Nanobody substitutions against the toxin RelE

The target was the addiction module toxin RelE from Pseudomonadota.

Target sequence: MARVEWTKHALKQLKSIPGNYRKAISEKISMLQRYPALVANLDIKKMAGGEGEFRMRVGDYRVIYRIENGEPVVITIQRIARRTSTTY

Starting nanobody, numbered sequentially along the chain: QVQLVQSGGGLVQAGGSLRLSCAASVRVSDLAGVGWYRQAPGKQRELVADIWLSGLTFYADSGKGRFTISRDNAKNTVYLQMNRLKPEDTAVYYCHAIDLVFINENAWGQGTQVTVSS

The predicted pose of the binder on its target:
């Protein structure tokens, strides 16, 4: 199993998300604690740029996290953002 | 704090069935997920099955097609139905729950022995 840790930024973002979406995001993040199990059941991609970050999609949101191997494996939730069509 | 009380288990001949129960001290609708792990002597603890708040389920290959996880919200209980048991299923079975709000808070049941004789 993995331990989930949170940045302060990610926690603030989660709290600002409407309740039903927040529950769905919390459920999917909780599934990460089963790491490496259930990974195939999650919409995960490794992010470009060699930063060691992963993106998990949950509805209109994306969860950005890092994995640190060890005993236990530590998953740090970096940020949660709504998917937008524009970034510039 | 979530407390989990397990029941069921015991001794059964190969080909038999058992139902494990995991009763929660809180509403199961307040849990993100409840799962079953097992640990045989000298082996690592392994995930057997999960049921999640959304109704999603997962089954490890070792029990797929033979095991069914279910949830009874009225009784605050999660069940693992184990059919066509094999000697290889012999282990201590633990239920495990994750709080929906306090994601890092998790609880283990006390464990129940399942012994499958040939």
């Amino acid at each position: 199993m993995a331990r989930v840790e949170w940045t302060k930024h990610a926690l603030k973002q989660l709290k600002s998300i409407p309740g039903n979406y927040r529950k769905a995001i919390s459920e999917k993040i909780s599934m990460l604690q089963r790491y490496p199990a259930l990974v195939a059941n999650l919409d995960i991609k490794k992010m470009a740029g060699g930063e060691g970050e992963f993106r998990m999609r949950v509805g209109d949101y994306r969860v950005i996290y890092r994995i640190e191997n060890g005993e236990p494996v530590v998953i740090t939730i970096q940020r949660i953002a709504r998917r937008t069509s524009t970034t510039y | 704090q979530v407390q989990l009380v397990q029941s069921g288990g015991g001794l059964v001949q190969a080909g038999g069935s058992l139902r494990l129960s995991c009763a929660a001290s809180v509403r199961v609708s307040d849990l993100a997920g409840v799962g079953w792990y097992r640990q045989a002597p000298g082996k690592q603890r392994e995930l057997v099955a999960d049921i999640w708040l959304s109704g999603l389920t997962f089954y490890a290959d070792s029990g797929k097609g033979r095991f069914t996880i279910s949830r009874d919200n009225a009784k605050n209980t999660v069940y693992l139905q184990m059919n066509r048991l094999k000697p290889e299923d012999t282990a201590v079975y633990y239920c495990h729950a994750i709080d929906l709000v306090f994601i890092n808070e998790n609880a283990w049941g006390q464990g129940t022995q399942v012994t499958v004789s040939s």

All structures and binding changes described here were computational predictions, not laboratory measurements.

Mutant 1. The substitution was S to L at position 54 in CDR2, where the serine hydrogen-bonded to target E27 through both side chain and backbone. Predicted binding was sharply down, and the starting design remained the parent. The mutant could not be placed reliably on RelE, probably because leucine added bulk and removed a hydroxyl beside the carboxylate.

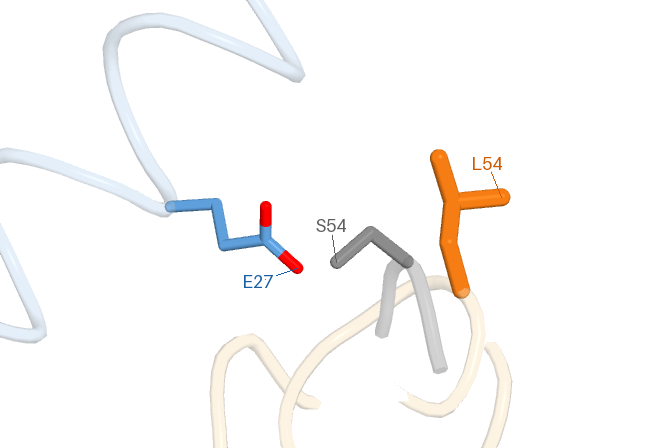
S to L at position 54, overlaid on the parent's pose near E27, with the old side chain gray, the new one orange and target residues blue. These views use one predicted model apiece and draw its polar contacts as dashes; some don't hold up in repeat predictions, and the text doesn't count them.

Mutant 2. This combined L to S at position 53, F to V at 58 and I to L at 98. The original residues contacted target E27 (through the binder backbone), L38, and S30 and Q33, respectively. With these substitutions, modelled binding appeared diminished. S53 added a hydrogen bond to E27 and V58 still met L38, but L98 lost Q33 and binder I103 lost S30. Thinner packing may have outweighed the extra bond, though no single substitution could be blamed.

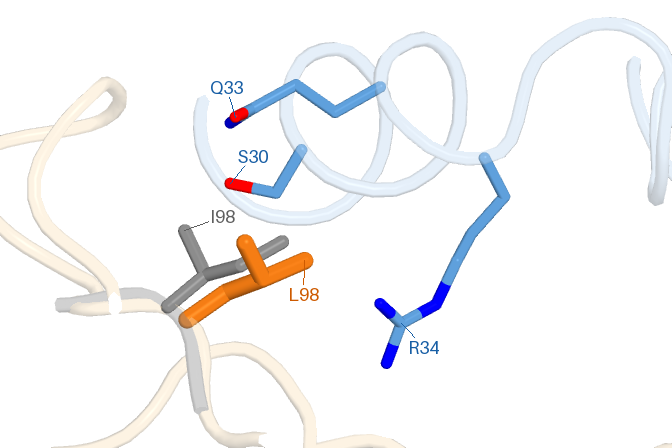
I to L at position 98, with target S30, Q33 and R34.

Mutant 3. W became F at position 52, where the CDR2 indole lay against target E27, S30, M31, R34 and L38. Predicted affinity declined from the parent's. The smaller ring no longer reached R34, binder Y37 and H96 each lost a contact with that arginine, and I98 lost Q33. Tryptophan's breadth apparently helped organize the surrounding interface.

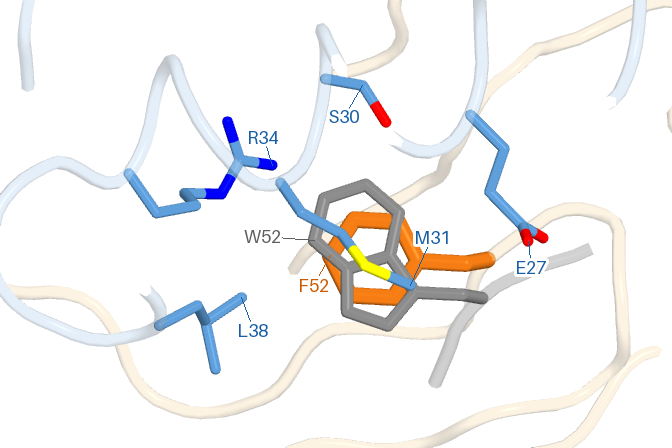
W to F at position 52, with target E27, S30, M31, R34 and L38.

Mutant 4. S became T at position 54, the hydrogen-bonding partner of target E27. Incorporating threonine was predicted to reduce affinity greatly. No dependable binding mode emerged. Since the hydroxyl was retained, the extra methyl presumably crowded the site or disturbed the turn.

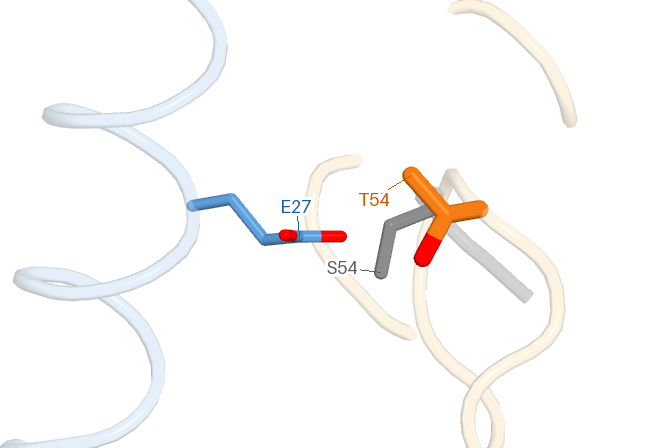
S to T at position 54, overlaid on the parent's pose near target E27.

Mutant 5. The same serine, with its two bonds to target E27, was changed from S to P at position 54. The computed effect on affinity was strongly detrimental. The complex was again ill-defined. Proline has neither a hydroxyl nor a backbone NH, and together the three replacements suggested a need for a small, unbranched hydrogen-bond donor.

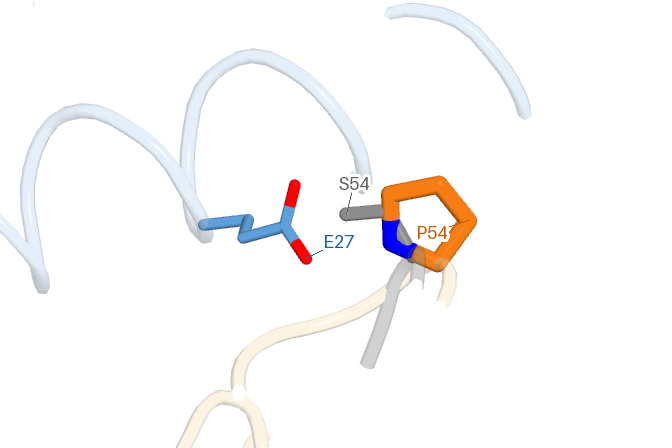
S to P at position 54, overlaid on the parent's pose near target E27.

Mutant 6. D became K at position 50 in CDR2, where the aspartate formed a salt bridge with target R34. This yielded a much looser predicted binder. It had no convincing docked arrangement, most likely because a positive charge now faced the arginine.

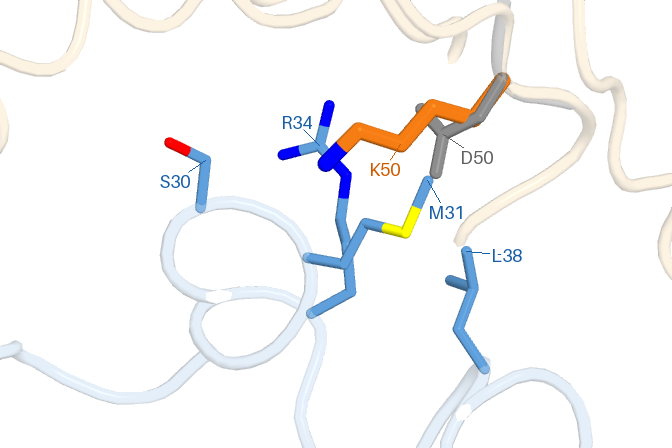
D to K at position 50, overlaid on the parent's pose near target S30, M31, R34 and L38.

Mutant 7. L became H at position 100 in CDR3, where the leucine rested against target K23. Predicted binding was up, and this mutant became the parent. The histidine made no persistent target contact. Elsewhere, binder L47, F58 and I98 picked up target L38, N41 and R34, respectively, while I103 lost S30 and Q33. The benefit seemed indirect, perhaps a resettling of CDR3.

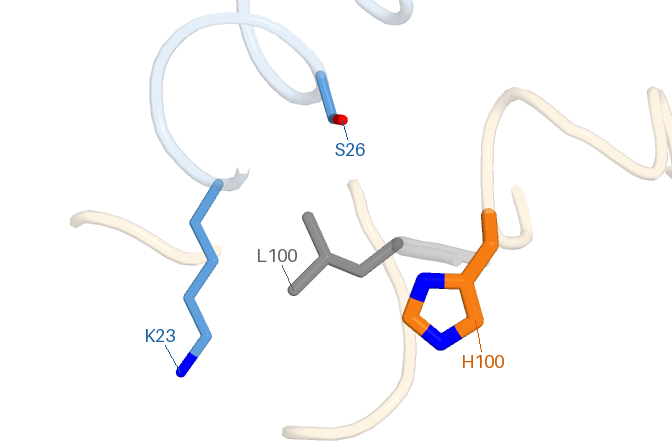
L to H at position 100, with target K23 and S26.

Mutant 8. This combined D to E at position 50, L to V at 53 and N to G at 104. D50 paired with target R34, the L53 backbone bonded to E27, and N104 only grazed R3, V4 and Q33. Modelled binding appeared greatly diminished. E50 kept the salt bridge, but the E27 bond at 53 disappeared and G104 made no lasting contact. The nanobody shifted, gaining contacts at target K23 and S26 but losing packing at R34, L38 and N41. Keeping the charge pair was evidently insufficient, although the three effects could not be separated.

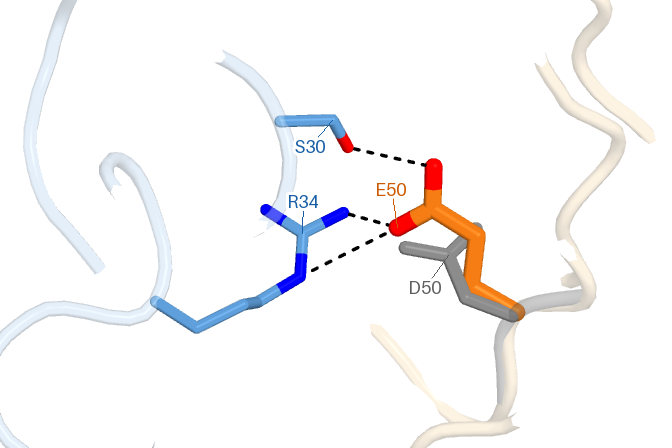
D to E at position 50, with the parent overlaid on the new pose near target S30 and R34.

Mutant 9. I became S at position 103, a CDR3 residue with no consistent target contact in this parent. Predicted affinity improved greatly, and the substitution was carried forward. The S103 backbone hydrogen-bonded to target Q33, while binder V101 lost S30. Removing an unengaged, branched hydrophobe may have let the main chain approach RelE more comfortably.

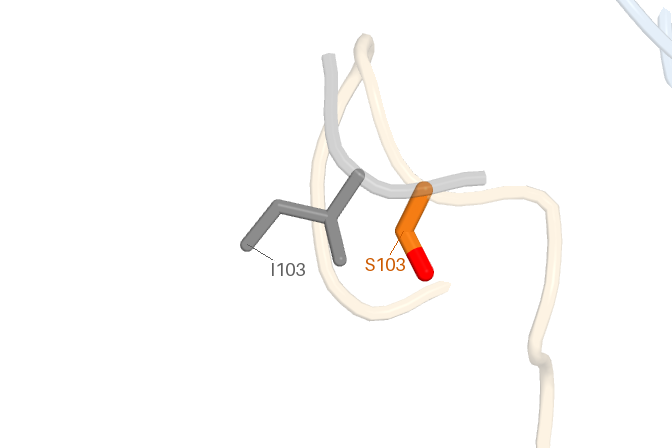
I to S at position 103, with no target residue close enough to be drawn.

Mutant 10. Three CDR3 substitutions came together: V to L at position 101, F to L at 102 and E to D at 105. V101 touched target W6, S26 and I29, F102 touched W6, L11 and L14, and E105 had no regular partner. Incorporating the set was predicted to reduce affinity severely. L101 reached W6 and L14, but neither L102 nor D105 engaged the target. The nanobody moved, and framework Y37 and L47 lost packing on target R34, A37 and L38. That displacement probably explained the decline, but its cause was not isolated.

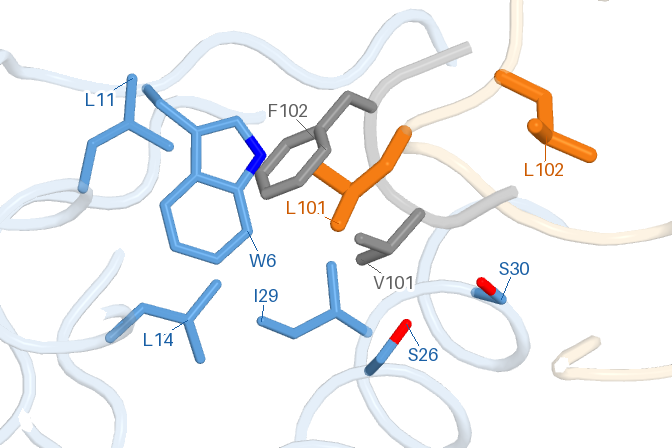
V to L at position 101 and F to L at 102, with target W6, L11, L14, S26, I29 and S30.

Mutant 11. V became E at position 101, which sat against target W6, S26 and I29. The expected effect on affinity was highly detrimental. No well-defined complex was obtained, plausibly because a carboxylate was costly to bury against this largely nonpolar patch.

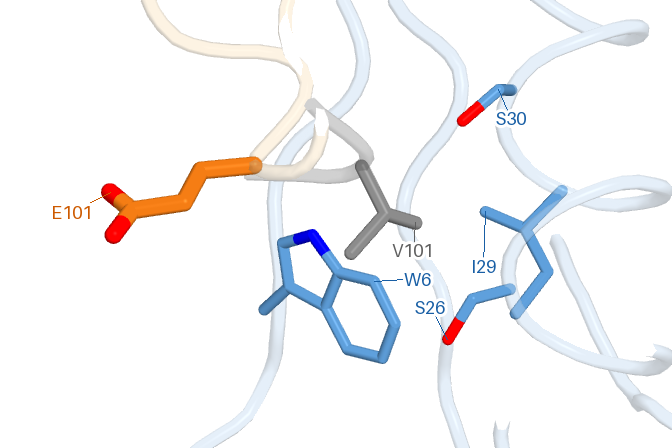
V to E at position 101, overlaid on the parent's pose near target W6, S26, I29 and S30.

Mutant 12. A became Y at position 32 in CDR1, where the alanine just brushed target S30. This yielded a looser predicted binder than the parent. The tyrosine lay against S26 and E27, and binder L53 and I98 gained target K23 and S30. These added contacts did not explain the decline.

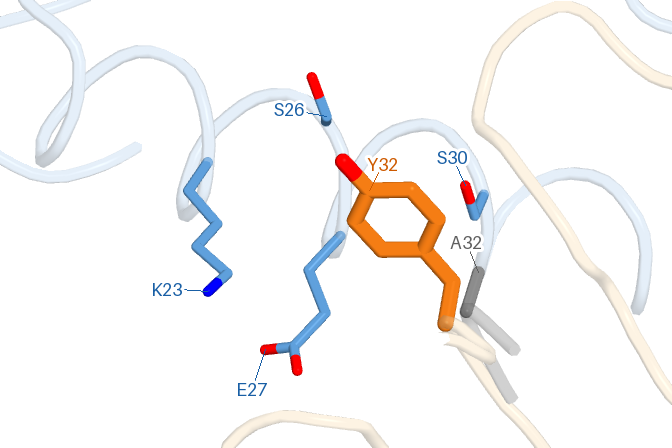
A to Y at position 32, with target K23, S26, E27 and S30.

Mutant 13. This combined D to L at position 99, V to L at 101 and F to L at 102. D99 had no stable target contact, while V101 and F102 covered the patch around target W6. Predicted binding was up, and all three passed into the new parent. L99 stayed unengaged, L101 moved onto S26 and E27, and L102 met W6, L14 and S26 while its backbone bonded to S30. Binder Y37 gained a hydrogen bond to R34 and F58 took over M31 from L56, although W52 lost R34 and L38. Mutant 10 shared the leucines at 101 and 102, so their value apparently depended on the residues at 99 and 105, perhaps through loop shape.

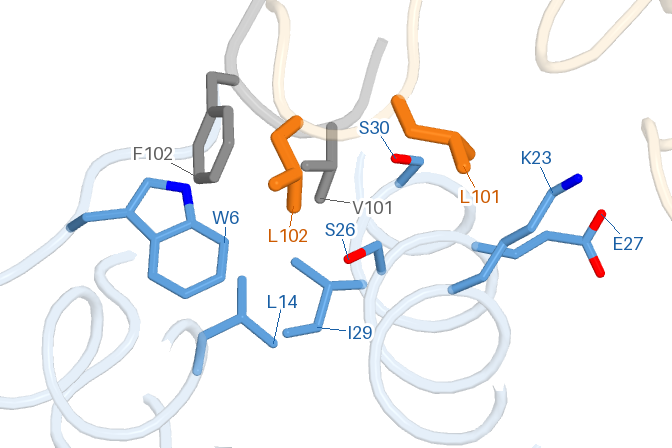
F to L at position 102 and V to L at 101, with target W6, L14, K23, S26, E27, I29 and S30.

Mutant 14. The substitutions were G to D at position 35, D to Y at 50 and N to Y at 104. G35 skimmed target R34, D50 formed the salt bridge with it, and N104 touched R3 and bonded to the V4 backbone. In their presence, modelled binding appeared drastically diminished. The mutant had no trustworthy placement. Losing the D50 charge pair was a plausible cause, but the other two substitutions could have contributed.

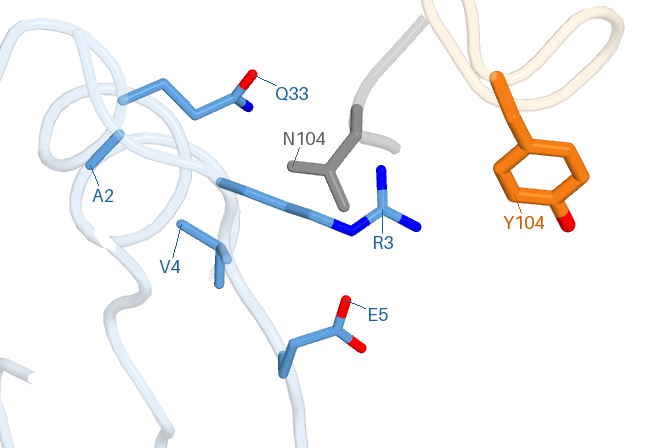
N to Y at position 104, overlaid on the parent's pose near target A2, R3, V4, E5 and Q33.

Mutant 15. H became Y at position 96, where the CDR3 histidine touched target M1 and hydrogen-bonded to R34. Predicted affinity fell far below the parent's. Tyrosine kept M1, but both this position and binder Y37 lost their hydrogen bonds to R34, although W52 regained packing there. The larger ring probably upset the polar network around the arginine.

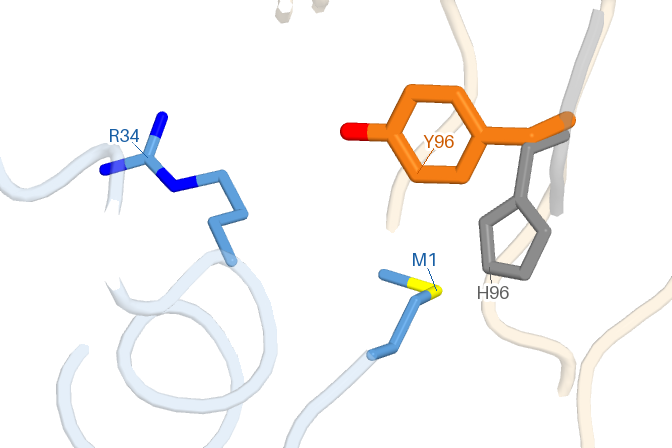
H to Y at position 96, with target M1 and R34.

Mutant 16. L became Y at position 53, whose backbone bonded to target E27. Incorporating tyrosine was predicted to leave affinity essentially unaltered, and the parent was kept. The ring reached target K23 while the E27 bond was lost, possibly an even trade.

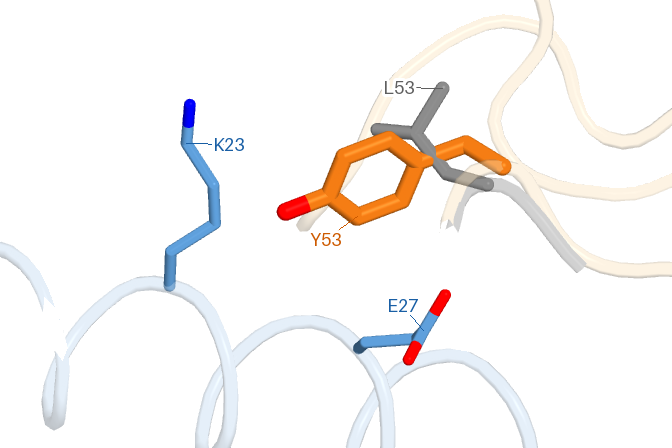
L to Y at position 53, with target K23 and E27.

The best design was mutant 13, with a confidently modelled interface and far better predicted binding than the start. All its substitutions lay in CDR3: L99, H100, L101, L102 and S103.

Final sequence: QVQLVQSGGGLVQAGGSLRLSCAASVRVSDLAGVGWYRQAPGKQRELVADIWLSGLTFYADSGKGRFTISRDNAKNTVYLQMNRLKPEDTAVYYCHAILHLLSNENAWGQGTQVTVSS

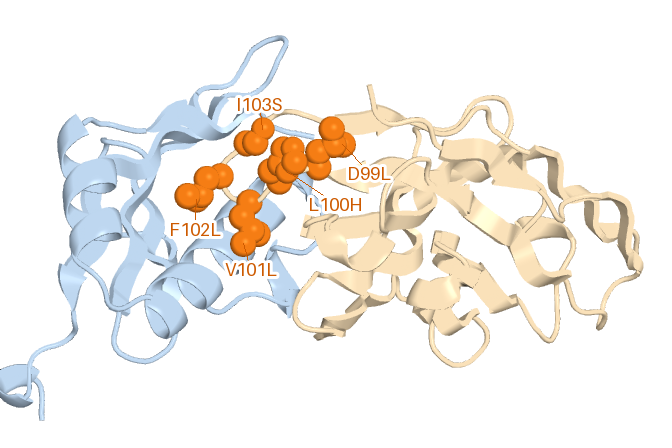
The final complex, with RelE pale blue, the nanobody pale orange and the side chains that differ from the start as orange spheres.

Overall, the predictions favored a binder that surrounded target R34 with an aspartate at 50 and hydrogen bonds from Y37 and H96. They favored serine at 54 against target E27 and tryptophan at 52 along the same helix, with binder L47 and F58 covering target L38 and W108 meeting M1. In CDR3, they favored nonpolar residues at 101 and 102 near target S26, W6 and L14, histidine over leucine at 100, and a small serine at 103 whose backbone reached Q33, with N104 bonding to the V4 backbone. Position 53 tolerated tyrosine. The models argued against reversing the charge at 50, burying an acid at 101, shrinking the ring at 52, or adding bulk at 32, 54 or 96.